Biochemist: The target is a Thoeris anti-defense 2-like domain-containing protein from Staphylococcus, with this sequence: MNIQEATKLAMKQGKAIYRKDLRNEGLRGEILPTNDPFHGMIYTIADKKSYKQRWQPMAEDLISNEWFVLGE

The starting nanobody, numbered sequentially along its chain, is: QVQLVESGGGLVQAGGSLRLSCAASGSLSDNVVMGWYRQAPGKERELVAAINYEGEELYADSVKGRFTISRDNAKNTVYLQMNSLKPEDTAVYYCNFADLFYDDDDIYYYAYWGKGTPVTVSS

The two are predicted to dock like this:
Amino acid sequence: MNIQEATKLAMKQGKAIYRKDLRNEGLRGEILPTNDPFHGMIYTIADKKSYKQRWQPMAEDLISNEWFVLGE
Amino acid sequence: QVQLVESGGGLVQAGGSLRLSCAASGSLSDNVVMGWYRQAPGKERELVAAINYEGEELYADSVKGRFTISRDNAKNTVYLQMNSLKPEDTAVYYCNFADLFYDDDDIYYYAYWGKGTPVTVSS
């Protein structure tokens, strides 16, 4: 999925999205989409639930077609 | 499931005041963000005010100094005190609760919306 499709689906489910290509390289970053004015898009790391920060996207993140919803 | 009920809307003269309330039923985490949004006919819904679980407040520029948001965590209730009302404040006002929580090492975000309470400010 592209980021628009993945974000829409994830928001319906209350879940995070990830790039499968990065996950296959061992990078465990996950993005929880929110419209919350204090949080926005939250970056977290799988299996480290206390870690969270505002997502700082790279251009490749926005154009990627490798986005998936967590647990799907 | 969480249900939100707004109250306190109605018709008021310009320069008047209203106090909106929104109470949540059901289970919420300790990390809920409470807010008020409004939508006038033919316009997009816009943020009016929000308050986080630490008590930090945000306001739209158009309402700063006139509106005050507050919360009562024991009652899961958010309030909006609207003073010095103008005809431009006429809209349907929606409360929003955004719950950020962890379950089985995953992070979740759910947004709950009220049905809306109409506010009309006459000139």

Structural biologist: Every structure and binding outcome here is computed from models of the two proteins together, rather than measured.

Biochemist: The first trial makes L100->I, I107->F and Y110->I in the binder's CDR3. Is that a predicted gain or loss for binding?

Structural biologist: Neither, so the starting design remains the current lead. Its L100 rests against target H39 and I42, I107 against L32, and Y110 hydrogen-bonds to the Q13 backbone. The variant has no reliable pose, so what replaces those contacts is unknown.

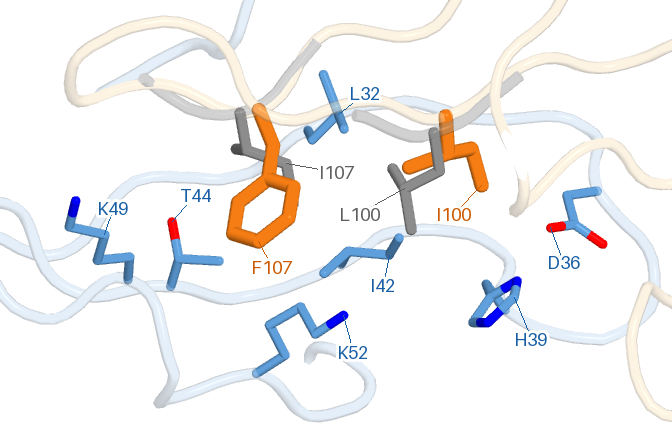
I107->F and L100->I near target L32, H39 and I42, with old side chains gray, new ones orange and target residues blue. Here and below, any dashes link polar atoms that lie close in one sampled model; the discussion ignores those that don't recur across predictions.

Biochemist: Is the target predicted to be bound less tightly after N31->D in CDR1, with L100->Y and D106->H in CDR3?

Structural biologist: No, more tightly, and this becomes the current lead. Y100 keeps the contact with target I42, adds L32 and hydrogen-bonds to D36. Binder D106 sat near the like-charged target E30, whereas H106 hydrogen-bonds to it and touches L70. D31 only grazes target K52. Less repulsion and better packing plausibly outweigh binder D105's lost salt bridge to K49, though no substitution is isolated.

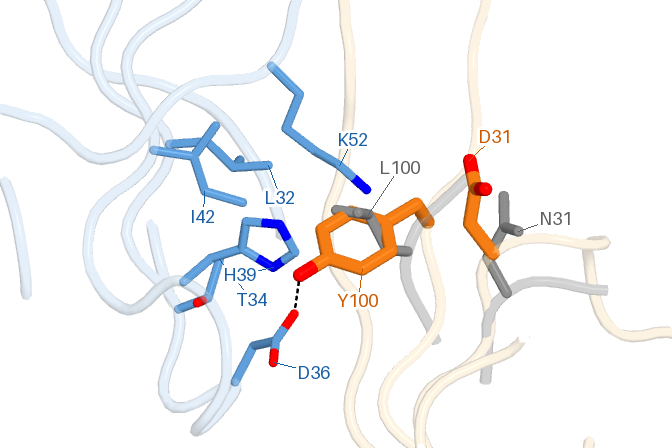
L100->Y and N31->D with target L32, D36, I42 and K52.

Biochemist: With N52->E and L58->Y in CDR2 and Y109->F in CDR3, would predicted binding get stronger?

Structural biologist: No, it is expected to weaken sharply. Binder N52 and L58 lie against target F38, while Y109 contacts L32 and T34 and hydrogen-bonds to the N35 backbone. The substitutions put a charge beside an aromatic ring and remove a hydroxyl, but without a trustworthy pose the cause stays open.

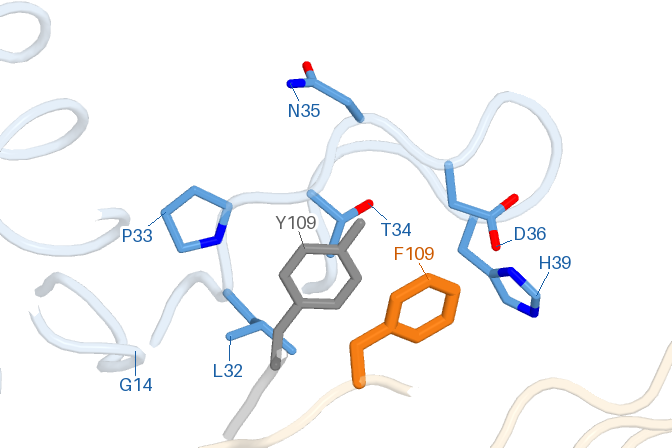
Y109->F with target G14, L32, T34 and N35.

Biochemist: Is modelled binding preserved with L58->Y alone?

Structural biologist: Yes, essentially, and the current lead stays. The larger ring covers target P37 as well as F38, while binder Y109 loses its bond to N35. Since this substitution is tolerated, the previous drop probably involves N52->E or Y109->F.

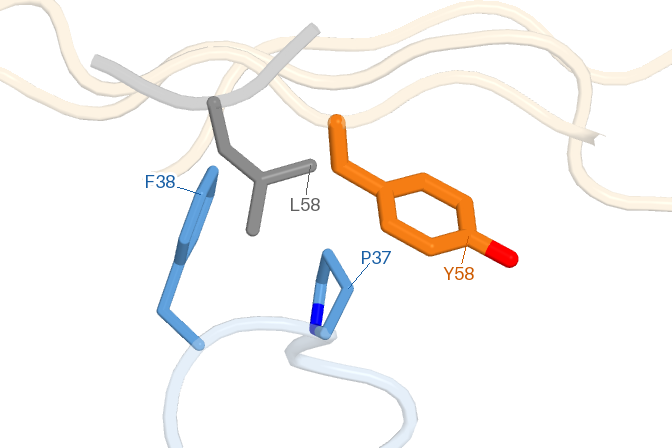
L58->Y with target P37 and F38.

Biochemist: Do N52->I in CDR2, with D103->G and Y108->F in CDR3, give the target a stronger predicted partner?

Structural biologist: No, a far weaker one. In the current lead, N52 meets target F38, D103 brushes K49, and Y108 lies against G14 and K15. No dependable pose emerges to explain the loss. Replacing N52 is again involved, though glycine could also loosen the CDR3 loop.

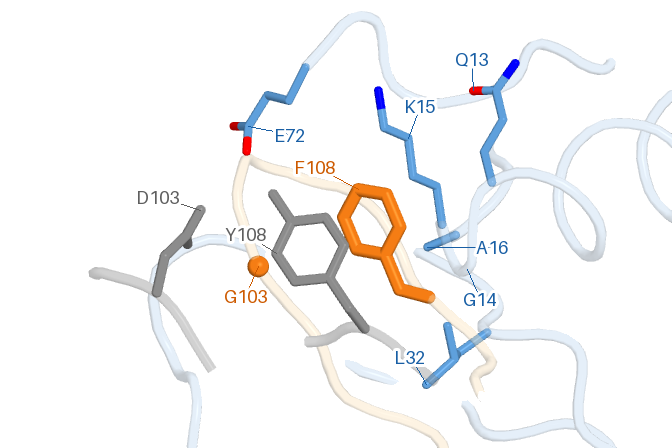
Y108->F and D103->G, laid onto the earlier design's pose, near target G14 and K15.

Biochemist: Would D31->E in CDR1 and D105->K in CDR3 be a gain or a loss in the predictions?

Structural biologist: Neither, so they are not kept. The longer E31 forms a salt bridge with target K52, which D31 hardly reached. K105 retains the backbone-to-backbone hydrogen bond with target D47 and also leans against that residue. These charge pairings look attractive, but water may compete for them.

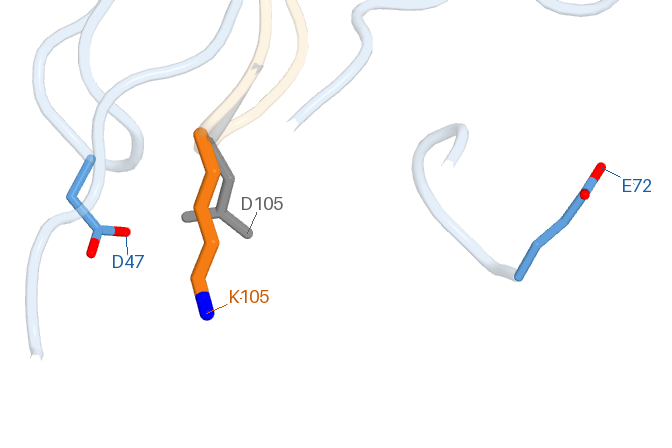
D105->K with target D47 and E72.

Biochemist: Is the modelled grip looser after E57->T and L58->Y in CDR2, plus H106->N in CDR3?

Structural biologist: No, about equally tight, leaving the current lead in place. Binder position 57 skims target F38 either way, and Y58 again adds P37. N106 loses histidine's hydrogen bond to target E30 and most of its contact with L70. That bond seems dispensable here, so avoiding a negative charge may matter more.

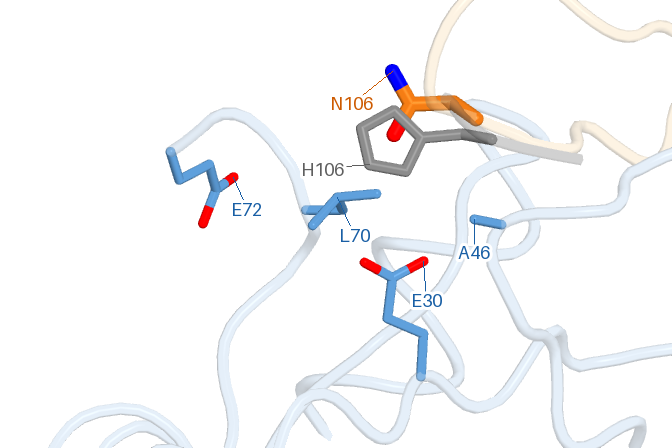
H106->N with target E30, A46 and L70.

Biochemist: If the binder carries just I107->L in CDR3, does its predicted binding strengthen?

Structural biologist: Yes, and it becomes the current lead. Both isomers touch target L32, T44 and K52. Leucine branches farther from the backbone, which may let the loop settle better, and binder Y102 gains a hydrogen bond to the target's S50 backbone. The credit belongs to this substitution, although its own contacts don't reveal why.

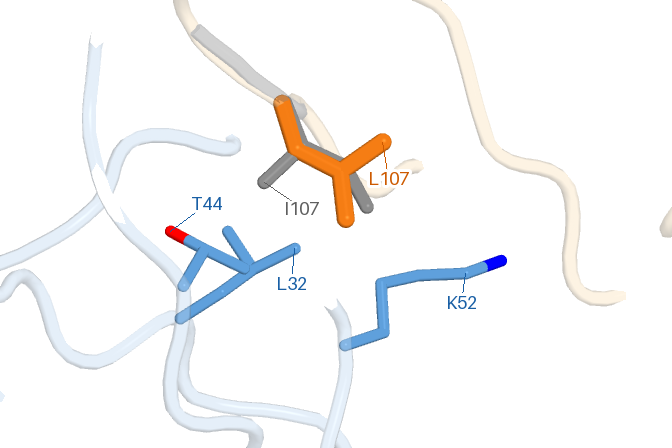
I107->L with target L32, T44 and K52.

Biochemist: Does predicted binding survive Y108->S and Y109->L in CDR3?

Structural biologist: It survives and improves, so both carry forward. S108 gives up tyrosine's packing against target K15. L109 keeps the backbone hydrogen bond to G14 and the contacts with L32 and T34, while binder H106 gains packing against E30 and A46. A compact hydrophobic side chain may suit position 109, but the two effects can't be separated.

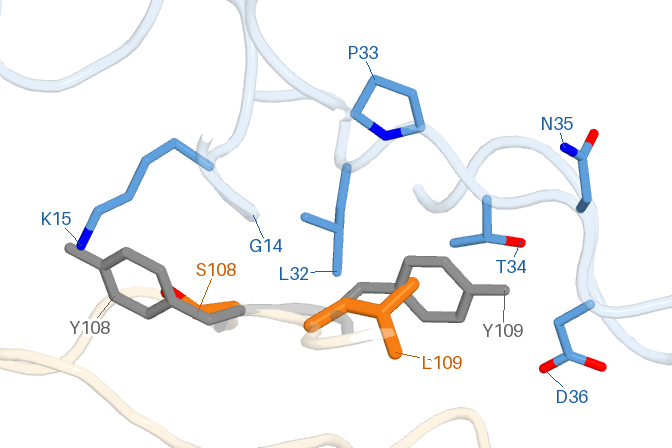
Y109->L and Y108->S with target G14, K15, L32 and T34.

Biochemist: Do I51->L in CDR2 and L109->M in CDR3 make a stronger partner in the models?

Structural biologist: No, an equivalent one, and the current lead stands. Binder position 51 scarcely reaches target F38 in either form. M109 loses L32 but holds T34 and the G14 backbone bond, suggesting that a flexible hydrophobic chain also serves.

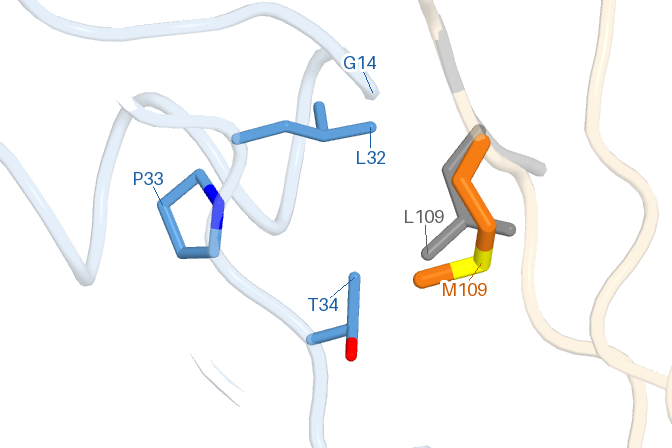
L109->M with target G14, L32 and T34.

Biochemist: Are V33->T in CDR1 and A98->K in CDR3 an expected gain or loss?

Structural biologist: A gain, giving a new current lead. Threonine is about valine's size and keeps its contacts with target D36 and F38, while adding a hydrogen bond to D36. A98 had no steady contact, but K98 reaches target N35 and D36. Both plausibly suit this polar, acidic spot, and either could drive the improvement.

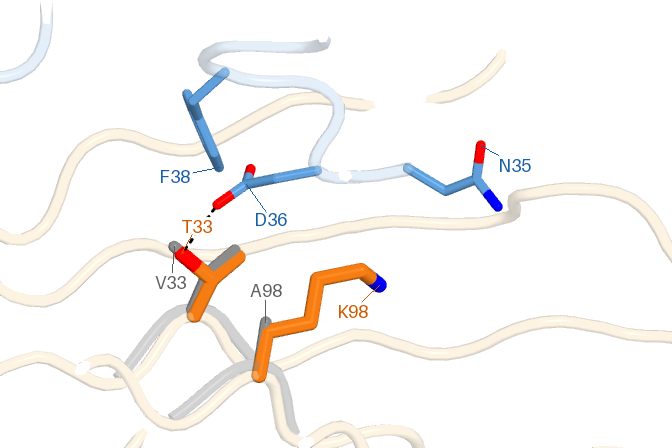
V33->T and A98->K with target N35, D36 and F38.

Biochemist: Will computed binding be weaker after E57->P in CDR2, with F101->Y and Y102->W in CDR3?

Structural biologist: No, about equal, and none is adopted. P57 stays marginal to target F38, and Y101 only brushes K15, where phenylalanine made no steady contact. W102 still lies against target K49 but loses tyrosine's hydrogen bond to the S50 backbone, which apparently isn't essential.

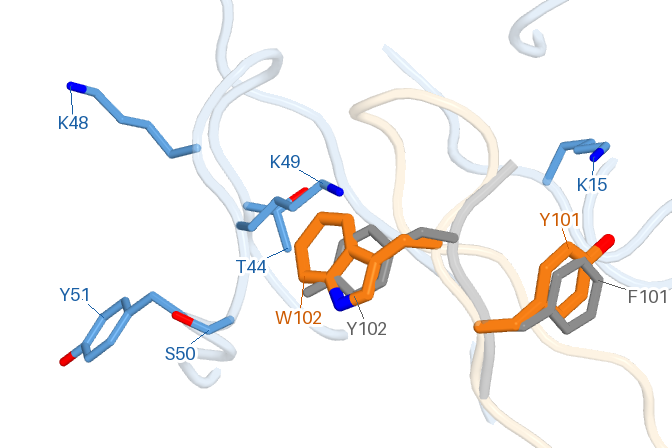
Y102->W and F101->Y with target K15, K49 and S50.

Biochemist: Would E56->W in CDR2, with K98->Y and Y102->E in CDR3, strengthen binding in the models?

Structural biologist: No, it stays about the same, so the current lead holds. W56 touches target F38 as glutamate did, and E102 keeps K49 but loses the S50 bond. Y98 covers target N35 and D36 and hydrogen-bonds to the N35 backbone, so reach may count for more than positive charge there.

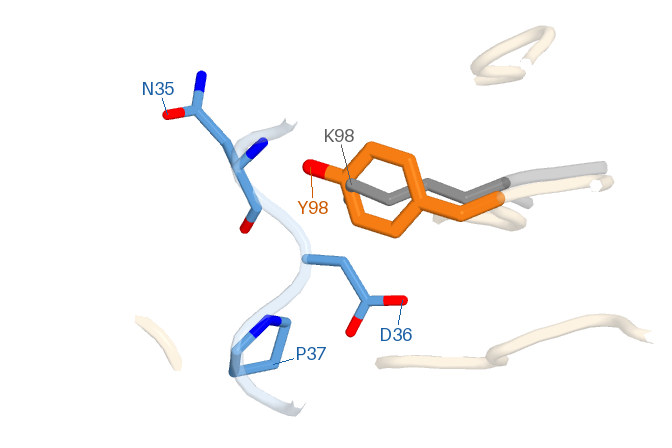
K98->Y with target N35, D36 and P37.

Biochemist: Is predicted binding preserved with T33->Y in CDR1 and E56->P in CDR2?

Structural biologist: No, it is greatly reduced. Y33 spreads across target D36, P37 and F38 but loses threonine's hydrogen bond to D36, and P56 largely withdraws from F38. Bulk at 33 may crowd this target loop, or proline may distort CDR2.

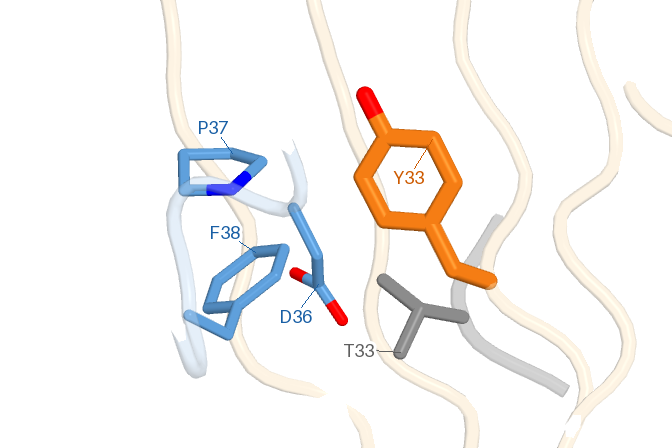
T33->Y with target D36, P37 and F38.

Biochemist: Do Y53->V in CDR2, with L107->H and L109->F in CDR3, offer the target a stronger predicted partner?

Structural biologist: No, a much weaker one. Binder position 53 has no steady contact either way. H107 adds target T44 and a bond to the K49 backbone, and F109 adds P33. However, binder Y100 loses L32, and D103 loses a salt bridge to K15. The rings may displace their neighbors, and polar histidine may suit L32 poorly. F109 also featured in an earlier large drop.

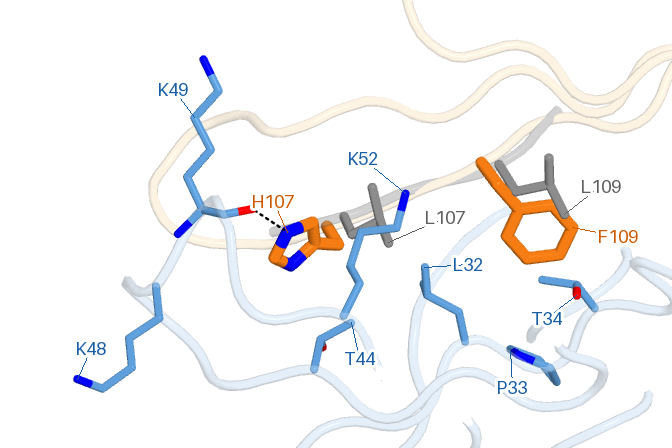
L107->H and L109->F with target L32, P33, T44 and K49.

Biochemist: Do the predictions show a gain or a loss for Y102->W, D105->E and S108->Y, all in CDR3?

Structural biologist: A gain, making this the current lead. W102 trades the bond to target S50 for broad packing along D47, K48 and K49. E105 keeps the backbone bond to D47, despite their like charges, and the restored Y108 regains K15. Rings against lysine's hydrocarbon chain may help, but W102 was also in a neutral trial, so the credit stays with the combination.

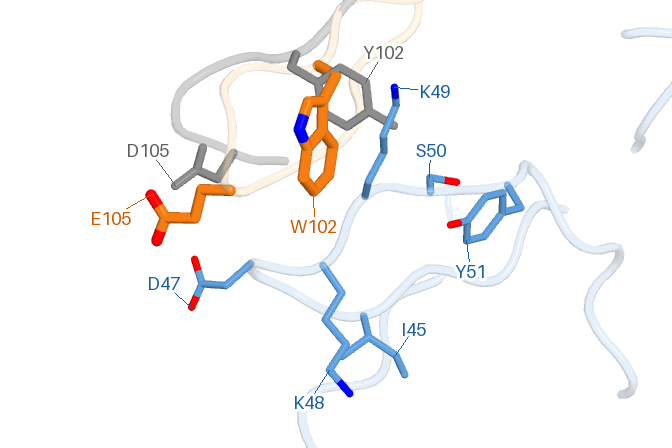
Y102->W and D105->E with target D47, K48, K49 and S50.

Biochemist: Is the target expected to be held less tightly after A50->L and N52->D in CDR2, plus Y110->W in CDR3?

Structural biologist: Yes, far less tightly. L50 adds target P37 to alanine's F38 contact, but binder framework residue L47 loses P37. D52 still meets F38, now placing a charge against the ring, and W110 loses tyrosine's faint touch on Q13. Crowding or the cost of burying a charge could explain it.

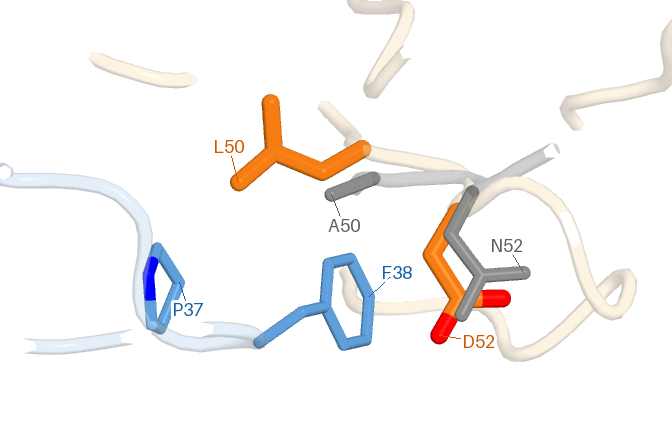
A50->L and N52->D with target P37 and F38.

Biochemist: With T33->I in CDR1, and W102->Y and L107->F in CDR3, would predicted binding get stronger?

Structural biologist: No, it weakens greatly, with no credible pose to inspect. Isoleucine cannot make T33's hydrogen bond to target D36, and phenylalanine may fit badly where L107 nestles among L32, I42, T44 and K52. Tyrosine at 102 served in earlier leads, so it seems the least likely cause.

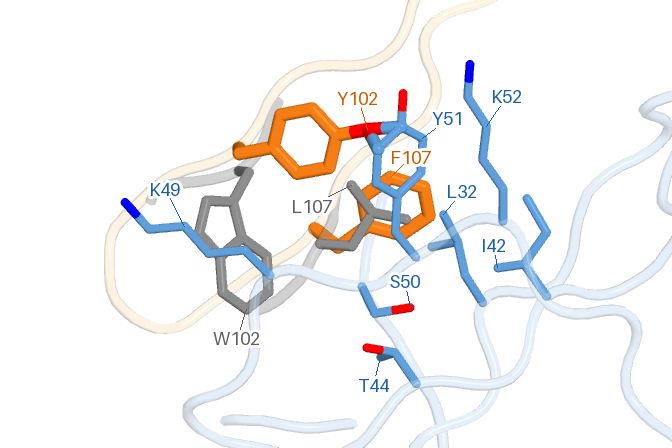
L107->F and W102->Y with target L32, I42, T44 and K49.

Biochemist: Which design comes out best overall?

Structural biologist: The current lead, which is predicted to bind far better than the start and has a confidently modelled interface. It carries N31->D, V33->T, A98->K, L100->Y, Y102->W, D105->E, D106->H, I107->L and Y109->L.

Its sequence is: QVQLVESGGGLVQAGGSLRLSCAASGSLSDDVTMGWYRQAPGKERELVAAINYEGEELYADSVKGRFTISRDNAKNTVYLQMNSLKPEDTAVYYCNFKDYFWDDEHLYLYAYWGKGTPVTVSS

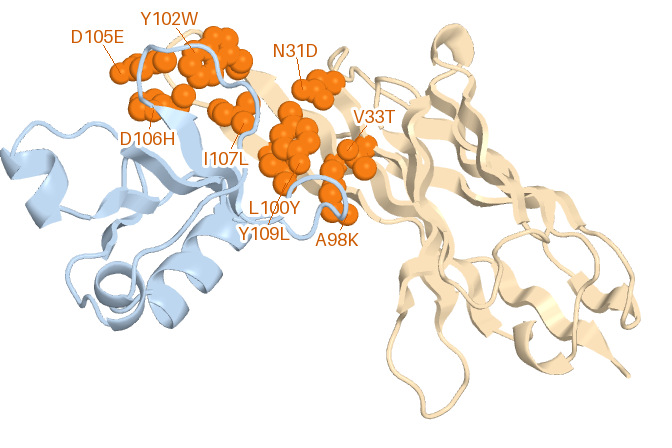
The final complex, with the target pale blue, the binder pale orange and side chains that differ from the start as orange spheres.

Biochemist: So what does this target want from a binder?

Structural biologist: The predictions favor a close fit around two areas. At the target's N35 to F38 loop, binder L47, A50, N52, E56 and L58 cradle P37 and F38, while a small hydrogen-bonding T33 and a long side chain at 98 meet D36. Around target L32 and I42, they favor tyrosine at 100, which also bonds to D36, and leucine at 107. Leucine or methionine at 109 covers T34 while its backbone pairs with G14.

At the edges, the best design sets W102 and Y108 against target lysines, pairs D31 with K52, and keeps an uncharged polar residue at 106 beside E30. Position 105 bonds through its backbone and accepts either charge.

The predictions argue against replacing N52, adding bulk at 33 or 50, proline at 56, rings at 107 and phenylalanine at 109. Those warnings all come from combined substitutions, and F107 also appears in a neutral trial, so each is tentative. Extra contacts alone often bring no predicted gain, especially when neighboring residues lose theirs.